Antibody substitutions against a tRNA-binding domain

The target is the tRNA-binding domain of the phenylalanine--tRNA ligase beta subunit from Nitratidesulfovibrio vulgaris.

Target sequence: FDAIEPIVVGHVVSRERHPEADKLSVCKVDVGQGEPLDIVCGAPNVAAGQRVPVALVGTTMPGGMVIKKAKLRGQPSHGMICSERELGLGEDHDGIMVLPESFRIGARLV

Starting antibody Fv, with VH and VL each numbered sequentially: VH: QITLKESGPTLVKPTQTLTLTCTVSGFLVRNYWINWIRQPPGKALEWLGVILLFDDKLYNAAFMSRLTITKDNSKNQVVLTMNNMDPVDTATYYCARGGGEDNEDIFGYWGQGTLVTVSS VL: DIQMTQSPSSLSASVGDRVTITCKASQDVSDDLAWYQQKPGKAPKLLIYDASNRFTGVPDRFSGSGYGTDFTFTISSLQPEDIATYFCQQSMGSPITFGQGTKLEIK

This is the structural model for those sequences.
Amino acid sequence: FDAIEPIVVGHVVSRERHPEADKLSVCKVDVGQGEPLDIVCGAPNVAAGQRVPVALVGTTMPGGMVIKKAKLRGQPSHGMICSERELGLGEDHDGIMVLPESFRIGARLV
Amino acid sequence: QITLKESGPTLVKPTQTLTLTCTVSGFLVRNYWINWIRQPPGKALEWLGVILLFDDKLYNAAFMSRLTITKDNSKNQVVLTMNNMDPVDTATYYCARGGGEDNEDIFGYWGQGTLVTVSS
Amino acid sequence: DIQMTQSPSSLSASVGDRVTITCKASQDVSDDLAWYQQKPGKAPKLLIYDASNRFTGVPDRFSGSGYGTDFTFTISSLQPEDIATYFCQQSMGSPITFGQGTKLEIK
Repeated sequence: FDAIEPIVVGHVVSRERHPEADKLSVCKVDVGQGEPLDIVCGAPNVAAGQRVPVALVGTTMPGGMVIKKAKLRGQPSHGMICSERELGLGEDHDGIMVLPESFRIGARLV
Repeated sequence: QITLKESGPTLVKPTQTLTLTCTVSGFLVRNYWINWIRQPPGKALEWLGVILLFDDKLYNAAFMSRLTITKDNSKNQVVLTMNNMDPVDTATYYCARGGGEDNEDIFGYWGQGTLVTVSS
Repeated sequence: DIQMTQSPSSLSASVGDRVTITCKASQDVSDDLAWYQQKPGKAPKLLIYDASNRFTGVPDRFSGSGYGTDFTFTISSLQPEDIATYFCQQSMGSPITFGQGTKLEIK
């Protein structure tokens, strides 16, 4: 369980279709650190209002991948919205993991 | 060591379906985006499409009616299928991994390429 | 689709020369522009990304500049091993598109 630090609870403030790639979403995600993060997400189920697990830039994921800032079709991404499988918590990878609204924005997932 | 390798070379007849397999090592296809790009002889590269982490795909609109990209995580492979081949589709076909240097749309890792010839 | 037009289509230069190749986009691509080297029978090799950043392991003689629609690729001092075709790539829009290439030869 220590392998999922620092994954934090985010709140999807807005979600828009990517202007040049209709399968991508350009999201603003509040992680309790001031300005919402820009995150590009390819999952079909992302929507404004959701609580979601966010891997911040610098996070080492299960399997050793380090989350870096990225660019995709001209849009910056400063983190990753995670699925169950990406967190090592289950096998569901058909979309992002949606957390109960009771989870506090910015709290670390344990 | 990161490697990608396309199956082939392949000879197909007009109207037949092309199937190419990209086999990778040094990383898991479930964790990375894999692009298909082709190069007709003496011409510019053409981007065909990409398969994303959740099996979402982005296809070049010029090919999307006859193009399918799938992946098999257990075999660490990505498969290109292109229907209704025509002699103009003769090209070297590459699979390429996006990512590296904070950009998913640059191709730092390429397969060696495979020649596909479409001829009667 | 965003069209990428390179100039010149070919050129010859001597070892030690400064070489300049240009790439023009049909619409604004910001700095979402990469440069590749391709030798005959080989896959492309990434040299420059985000208009001006050298990819890992790329020698300092290769550089890029530009923003928007007009981009320049420079080899500051041409070496014999730089014989290749060079081409640009935009990634602002979908589909990703490539320039037609500039064939570089040594005199």

All structures and effects described here come from comparing computed models, and none has been measured.

The first design combines VH D105→S with VL D32→E, and predicted affinity falls sharply. In the starting antibody, VH D105 in CDR-H3 lies against target L72 and R73, forming a salt bridge with the arginine and a hydrogen bond to its backbone. VL D32 in CDR-L1 pairs with target K71. The variant cannot be placed reliably on the target, so its contacts are unknown. Removing one charge and shifting another could both be costly. The starting antibody remains the current lead.

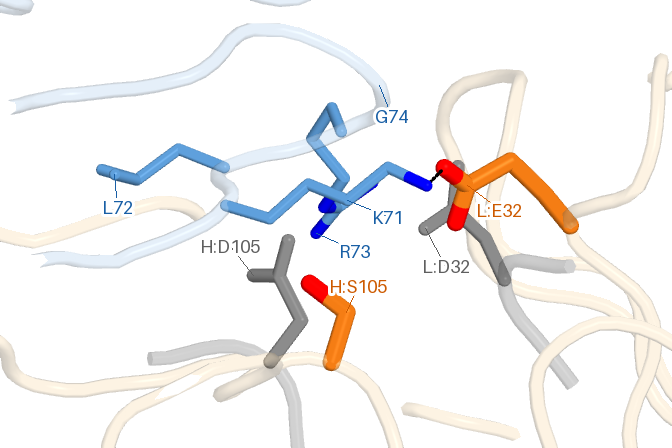
VH D105→S and VL D32→E near target K71, L72 and R73, with old side chains in gray, new ones in orange and target residues in blue. Here and below, any dashes link polar atoms that lie close in one sampled model; the text follows the consensus of the predictions, so the two can differ.

With VH N103→D in CDR-H3, predicted affinity is about the same. The asparagine only grazes target K71, whereas the aspartate rests against it and forms a salt bridge. That lysine already pairs with VL D31, D32 and D50, so another acid may have little to add. The substitution is not kept.

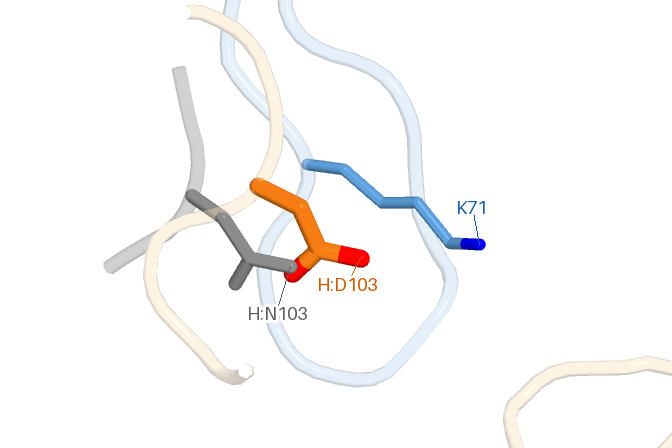
VH N103→D beside target K71.

VL S94→D in CDR-L3 raises predicted affinity. The serine makes only marginal contact with target E20 and R73. The aspartate sits against target A21 and R73, forms a salt bridge with R73 and shares a backbone hydrogen bond with E20. The likely benefit is a negative charge well placed for the arginine that VH D105 also holds. This design becomes the current lead.

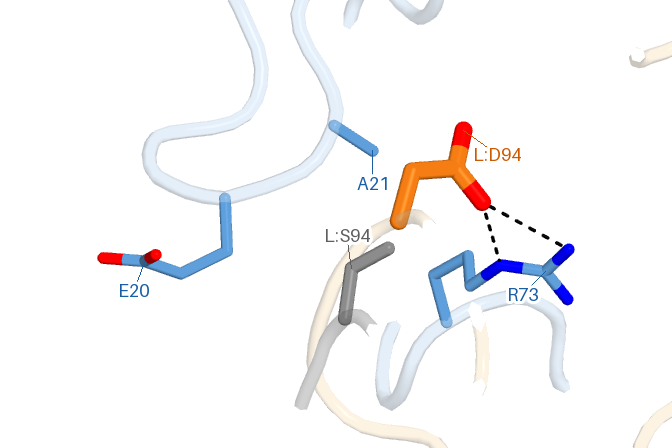
VL S94→D with target E20, A21 and R73.

Next come VH W33→V in CDR-H1 and VH L53→Y in CDR-H2, and predicted affinity rises. The tyrosine meets target M65, as the leucine does. The valine gives up the tryptophan's contact with target L72 and has no stable partner, but VH E104 now reaches L72. A smaller residue at VH 33 may leave CDR-H3 room to settle against the target. Both substitutions pass into the current lead.

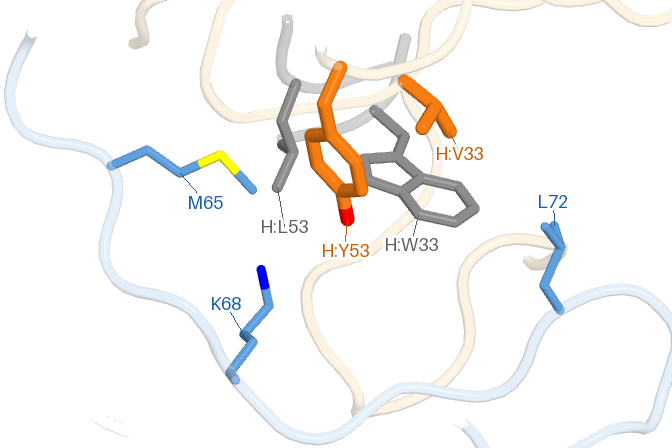
VH L53→Y and VH W33→V with target M65, K68 and L72.

When VH V33→W restores the tryptophan alone, predicted affinity falls. The large ring regains target L72, while VH E104 loses its contacts with target A70 and L72. This isolates a benefit from valine and supports the idea that tryptophan crowds CDR-H3: a direct contact can cost more than it provides if it displaces a neighbor. The current lead keeps valine.

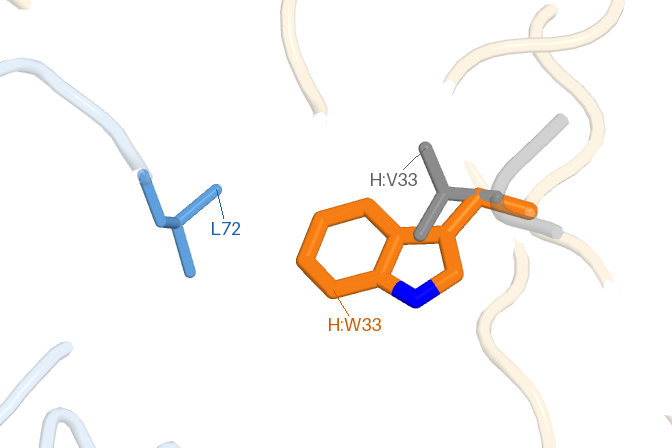
VH V33→W next to target L72.

VH F54→Y in CDR-H2 leaves predicted affinity essentially unchanged. Both rings lie against target M80 and E86, although the tyrosine lacks the phenylalanine's contact with target M65. The site appears to accept either aromatic residue, with no evident use for the hydroxyl. Phenylalanine stays.

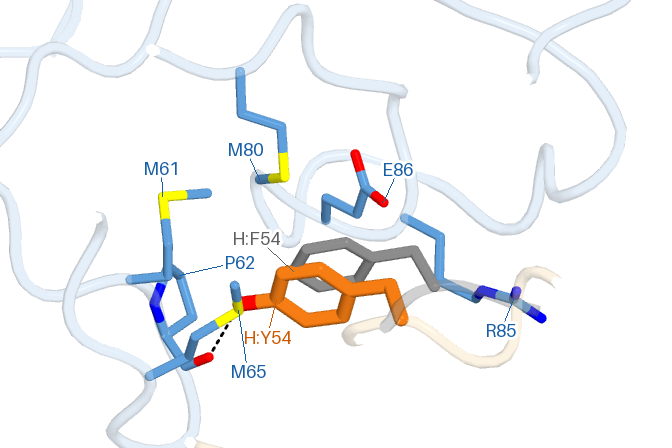
VH F54→Y among target M61, M65, M80 and E86.

Pairing VH Y53→L with VL D94→S lowers predicted affinity. Leucine still touches target M65. Serine retains the backbone hydrogen bond with target E20 and the contact with A21, but offers R73 a hydrogen bond in place of a salt bridge. The lost charge is a plausible cause, given the earlier gain from VL D94 alone, though VH 53 may contribute. Neither reversion is kept.

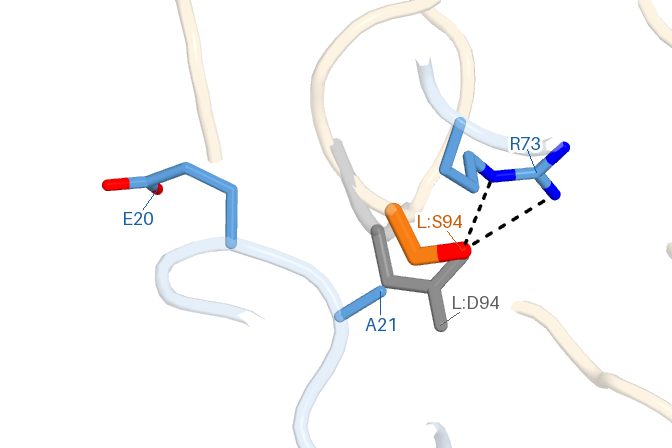
VL D94→S near target E20, A21 and R73.

On substituting VH D105→E, predicted affinity falls steeply. Glutamate makes the same kinds of contact with target L72 and R73, but VH E104 loses its backbone hydrogen bond with target K71 and its contact with A70, and VH D55 loses a salt bridge to target R85. New salt bridges from VH D102 to target K69 and from VH E104 to target K68 do not compensate. The extra methylene probably forces a poorer fit, and the current lead retains aspartate.

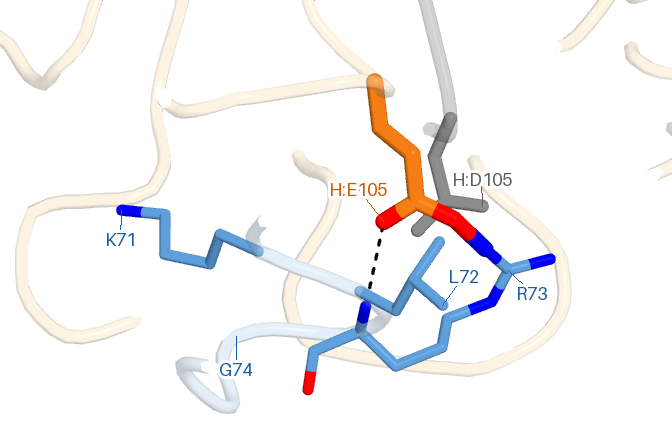
VH D105→E beside target K71, L72, R73 and G74.

A design with VH D56→N in CDR-H2 and VL S91→E in CDR-L3 holds predicted affinity roughly level. The asparagine loses the aspartate's contact with target G42. The glutamate, replacing a serine that skims target R73 and G74, forms a salt bridge with target K71, while VL D31 loses its own. These changes may cancel, with the lysine simply exchanging partners. The current lead is unchanged.

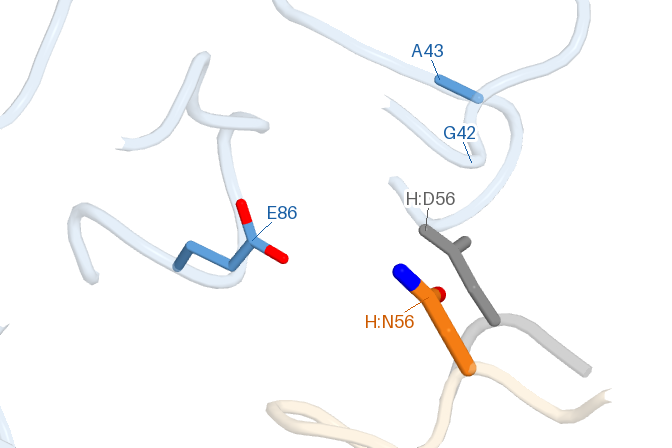
VH D56→N with target G42, A43 and E86.

When VH D105→E is joined by VL M92→K in CDR-L3, predicted affinity falls a long way. The lysine, like the methionine, only grazes target H18, E20, R73 and G74. The glutamate keeps the aspartate's contacts, but VH W47 now lies against target R73 and VL D94 no longer rests on it. The longer acid may disturb the fit around this arginine, and could account for the loss by itself. Both substitutions are dropped.

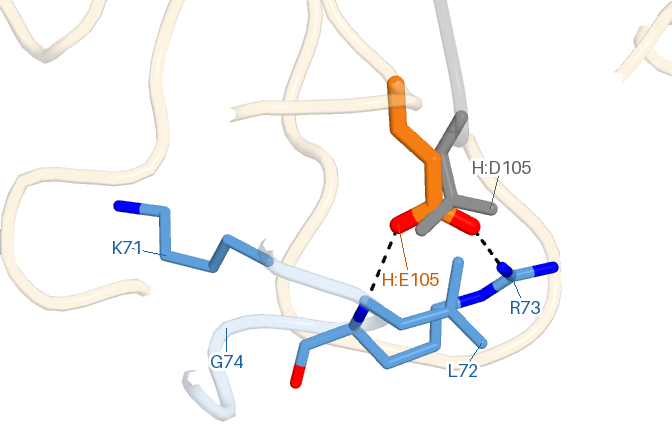
VH D105→E near target K71, L72 and R73.

With VH R30→M in CDR-H1 and VL Q27→H in CDR-L1, predicted affinity rises. The arginine's hydrogen bond to the backbone of target G63 gives way to methionine lying against G64. The histidine only brushes target E20, to which the glutamine makes a hydrogen bond. Elsewhere, VH F54 gains a backbone hydrogen bond to target R85, VH D56 hydrogen-bonds to target H93, and VH N103 meets target K71, while the salt bridges of VH D55 and VL D31 disappear. The gain may reflect better seating of CDR-H2, but it cannot be assigned to either substitution. Both join the current lead.

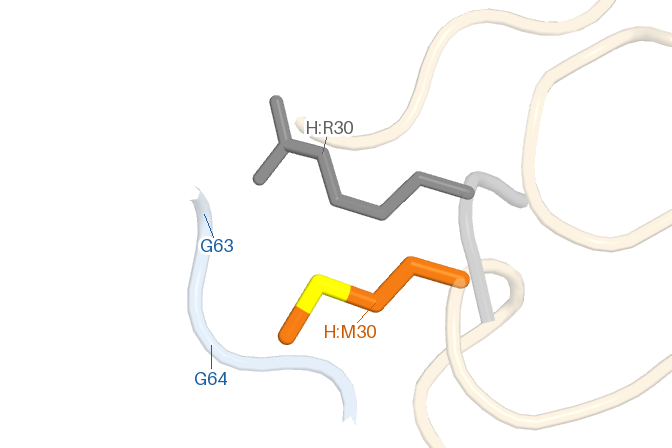
VH R30→M beside target G63 and G64.

Combining VH G99→A in CDR-H3 with VL D94→S makes predicted affinity fall sharply. The glycine skims target K68, and the alanine has no consistent partner. The serine again trades the salt bridge with target R73 for a hydrogen bond. VH E104 also loses target A70 and L72, and VH D56 its bond to target H93. The added methyl may reshape CDR-H3 and compound the lost charge, although its effect is not isolated. The current lead stands.

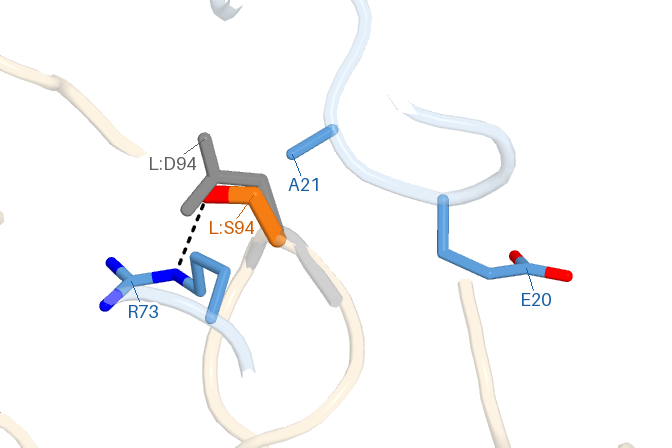
VL D94→S with target E20, A21 and R73.

For VL D31→N in CDR-L1 together with VL G93→A in CDR-L3, predicted affinity falls. Either residue at VL 31 scarcely reaches target K71, while the alanine rests against target E20, which the glycine only brushes. Across the interface, VH F54 loses its contact with target M61 and its backbone bond to R85. The local contacts do not explain the decline, and neither substitution is kept.

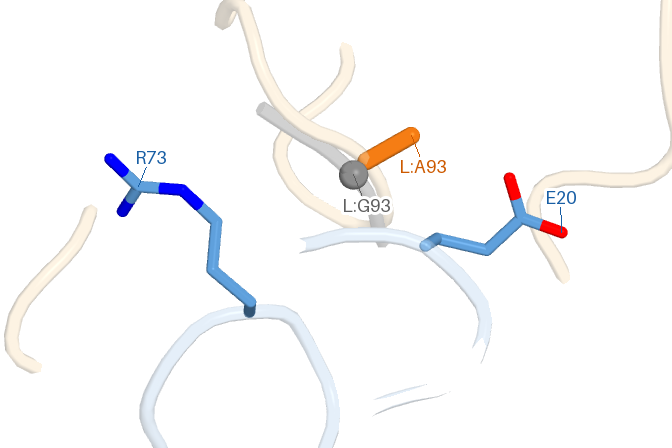
VL G93→A near target E20 and R73.

The next design carries VH F54→I and VH D102→Q, and predicted affinity falls. Isoleucine keeps target M80 and E86 but loses M61 and M65, along with the backbone hydrogen bonds to R85 and H93. In CDR-H3, glutamine preserves the backbone bond with target K71 but not the aspartate's contact with K69. A branched side chain probably covers the methionine patch less well than a ring, though either substitution could be responsible. The current lead takes neither.

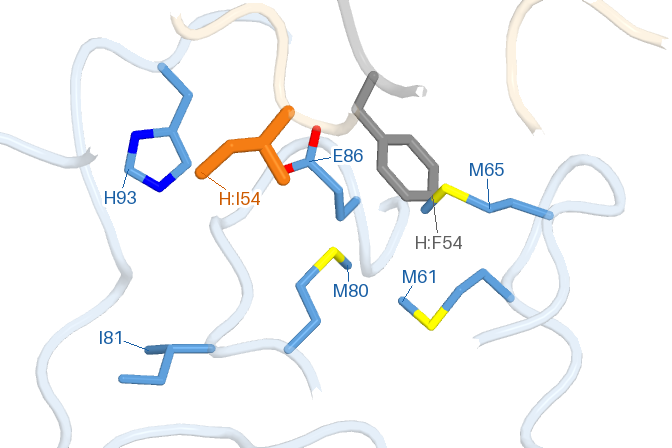
VH F54→I among target M61, M65, M80, E86 and H93.

VH Y53→V with VL S91→N lowers predicted affinity. Valine still touches target M65, and asparagine stays as marginal to target R73 and G74 as serine. VH D55 regains its salt bridge with target R85, while VH D56 loses its bond to target H93. The smaller valine may bury less of the methionine, but the contacts give no clear cause. This pair is set aside.

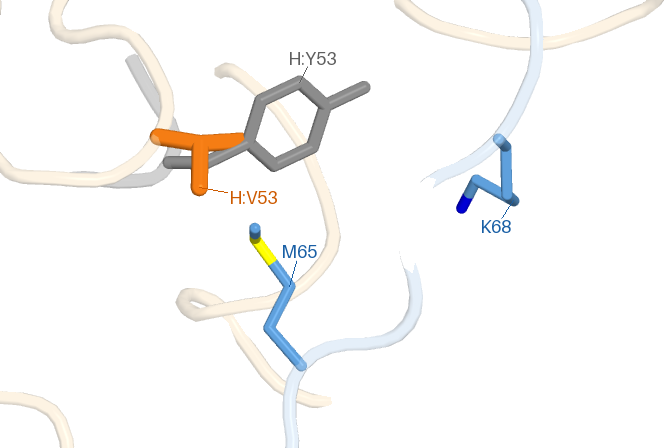
VH Y53→V beside target M65 and K68.

With VH D105→E made alone in the current lead, predicted affinity falls heavily. Glutamate keeps the salt bridge and hydrogen bond to target R73 but no longer lies against it. VH E104 loses target L72, and VH F54 and D56 lose their hydrogen bonds to target H93. Side-chain length seems critical here even when charge is conserved, and aspartate stays.

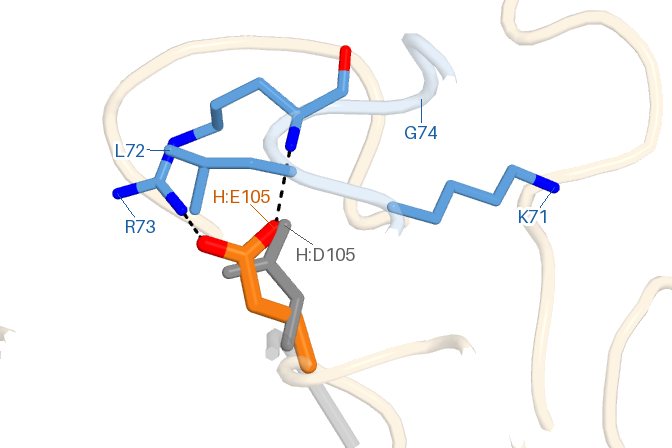
VH D105→E with target K71, L72, R73 and G74.

The best design overall carries VH R30→M, W33→V and L53→Y with VL Q27→H and S94→D. Its predicted affinity is far above that of the starting antibody, and its interface is modelled with confidence.

Final antibody Fv: VH: QITLKESGPTLVKPTQTLTLTCTVSGFLVMNYVINWIRQPPGKALEWLGVILYFDDKLYNAAFMSRLTITKDNSKNQVVLTMNNMDPVDTATYYCARGGGEDNEDIFGYWGQGTLVTVSS VL: DIQMTQSPSSLSASVGDRVTITCKASHDVSDDLAWYQQKPGKAPKLLIYDASNRFTGVPDRFSGSGYGTDFTFTISSLQPEDIATYFCQQSMGDPITFGQGTKLEIK

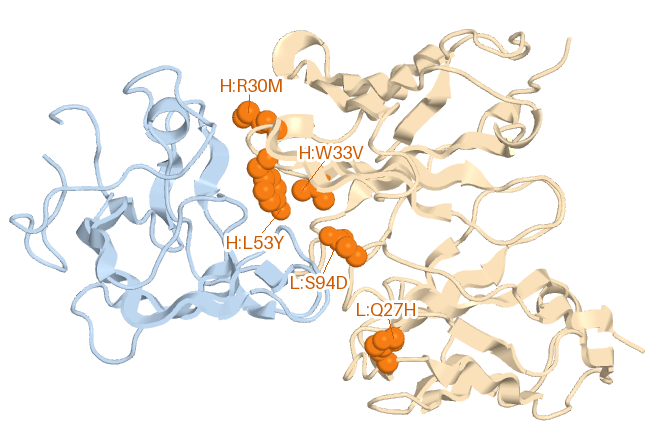
The whole final complex, with the target in pale blue, the antibody in pale orange and the side chains that differ from the start as orange spheres.

The predictions favor an antibody that surrounds target K71 and R73 with well-placed acids: aspartates at VH 105 and VL 94 for the arginine, and at VL 32 and VL 50 for the lysine. VH D102 and E104 hold the backbone of target K71, and a small residue such as valine at VH 33 appears to let VH E104 reach target L72. Against the methionine patch of target M61, M65 and M80, the models favor an aromatic ring at VH 54. Tyrosine at VH 53, methionine at VH 30, histidine at VL 27 and glycines at VH 99 and VL 93 have support only from paired substitutions. The predictions argue against lengthening VH D105, putting tryptophan at VH 33 or removing the charge at VL 94, and they show no gain from adding more acids around target K71.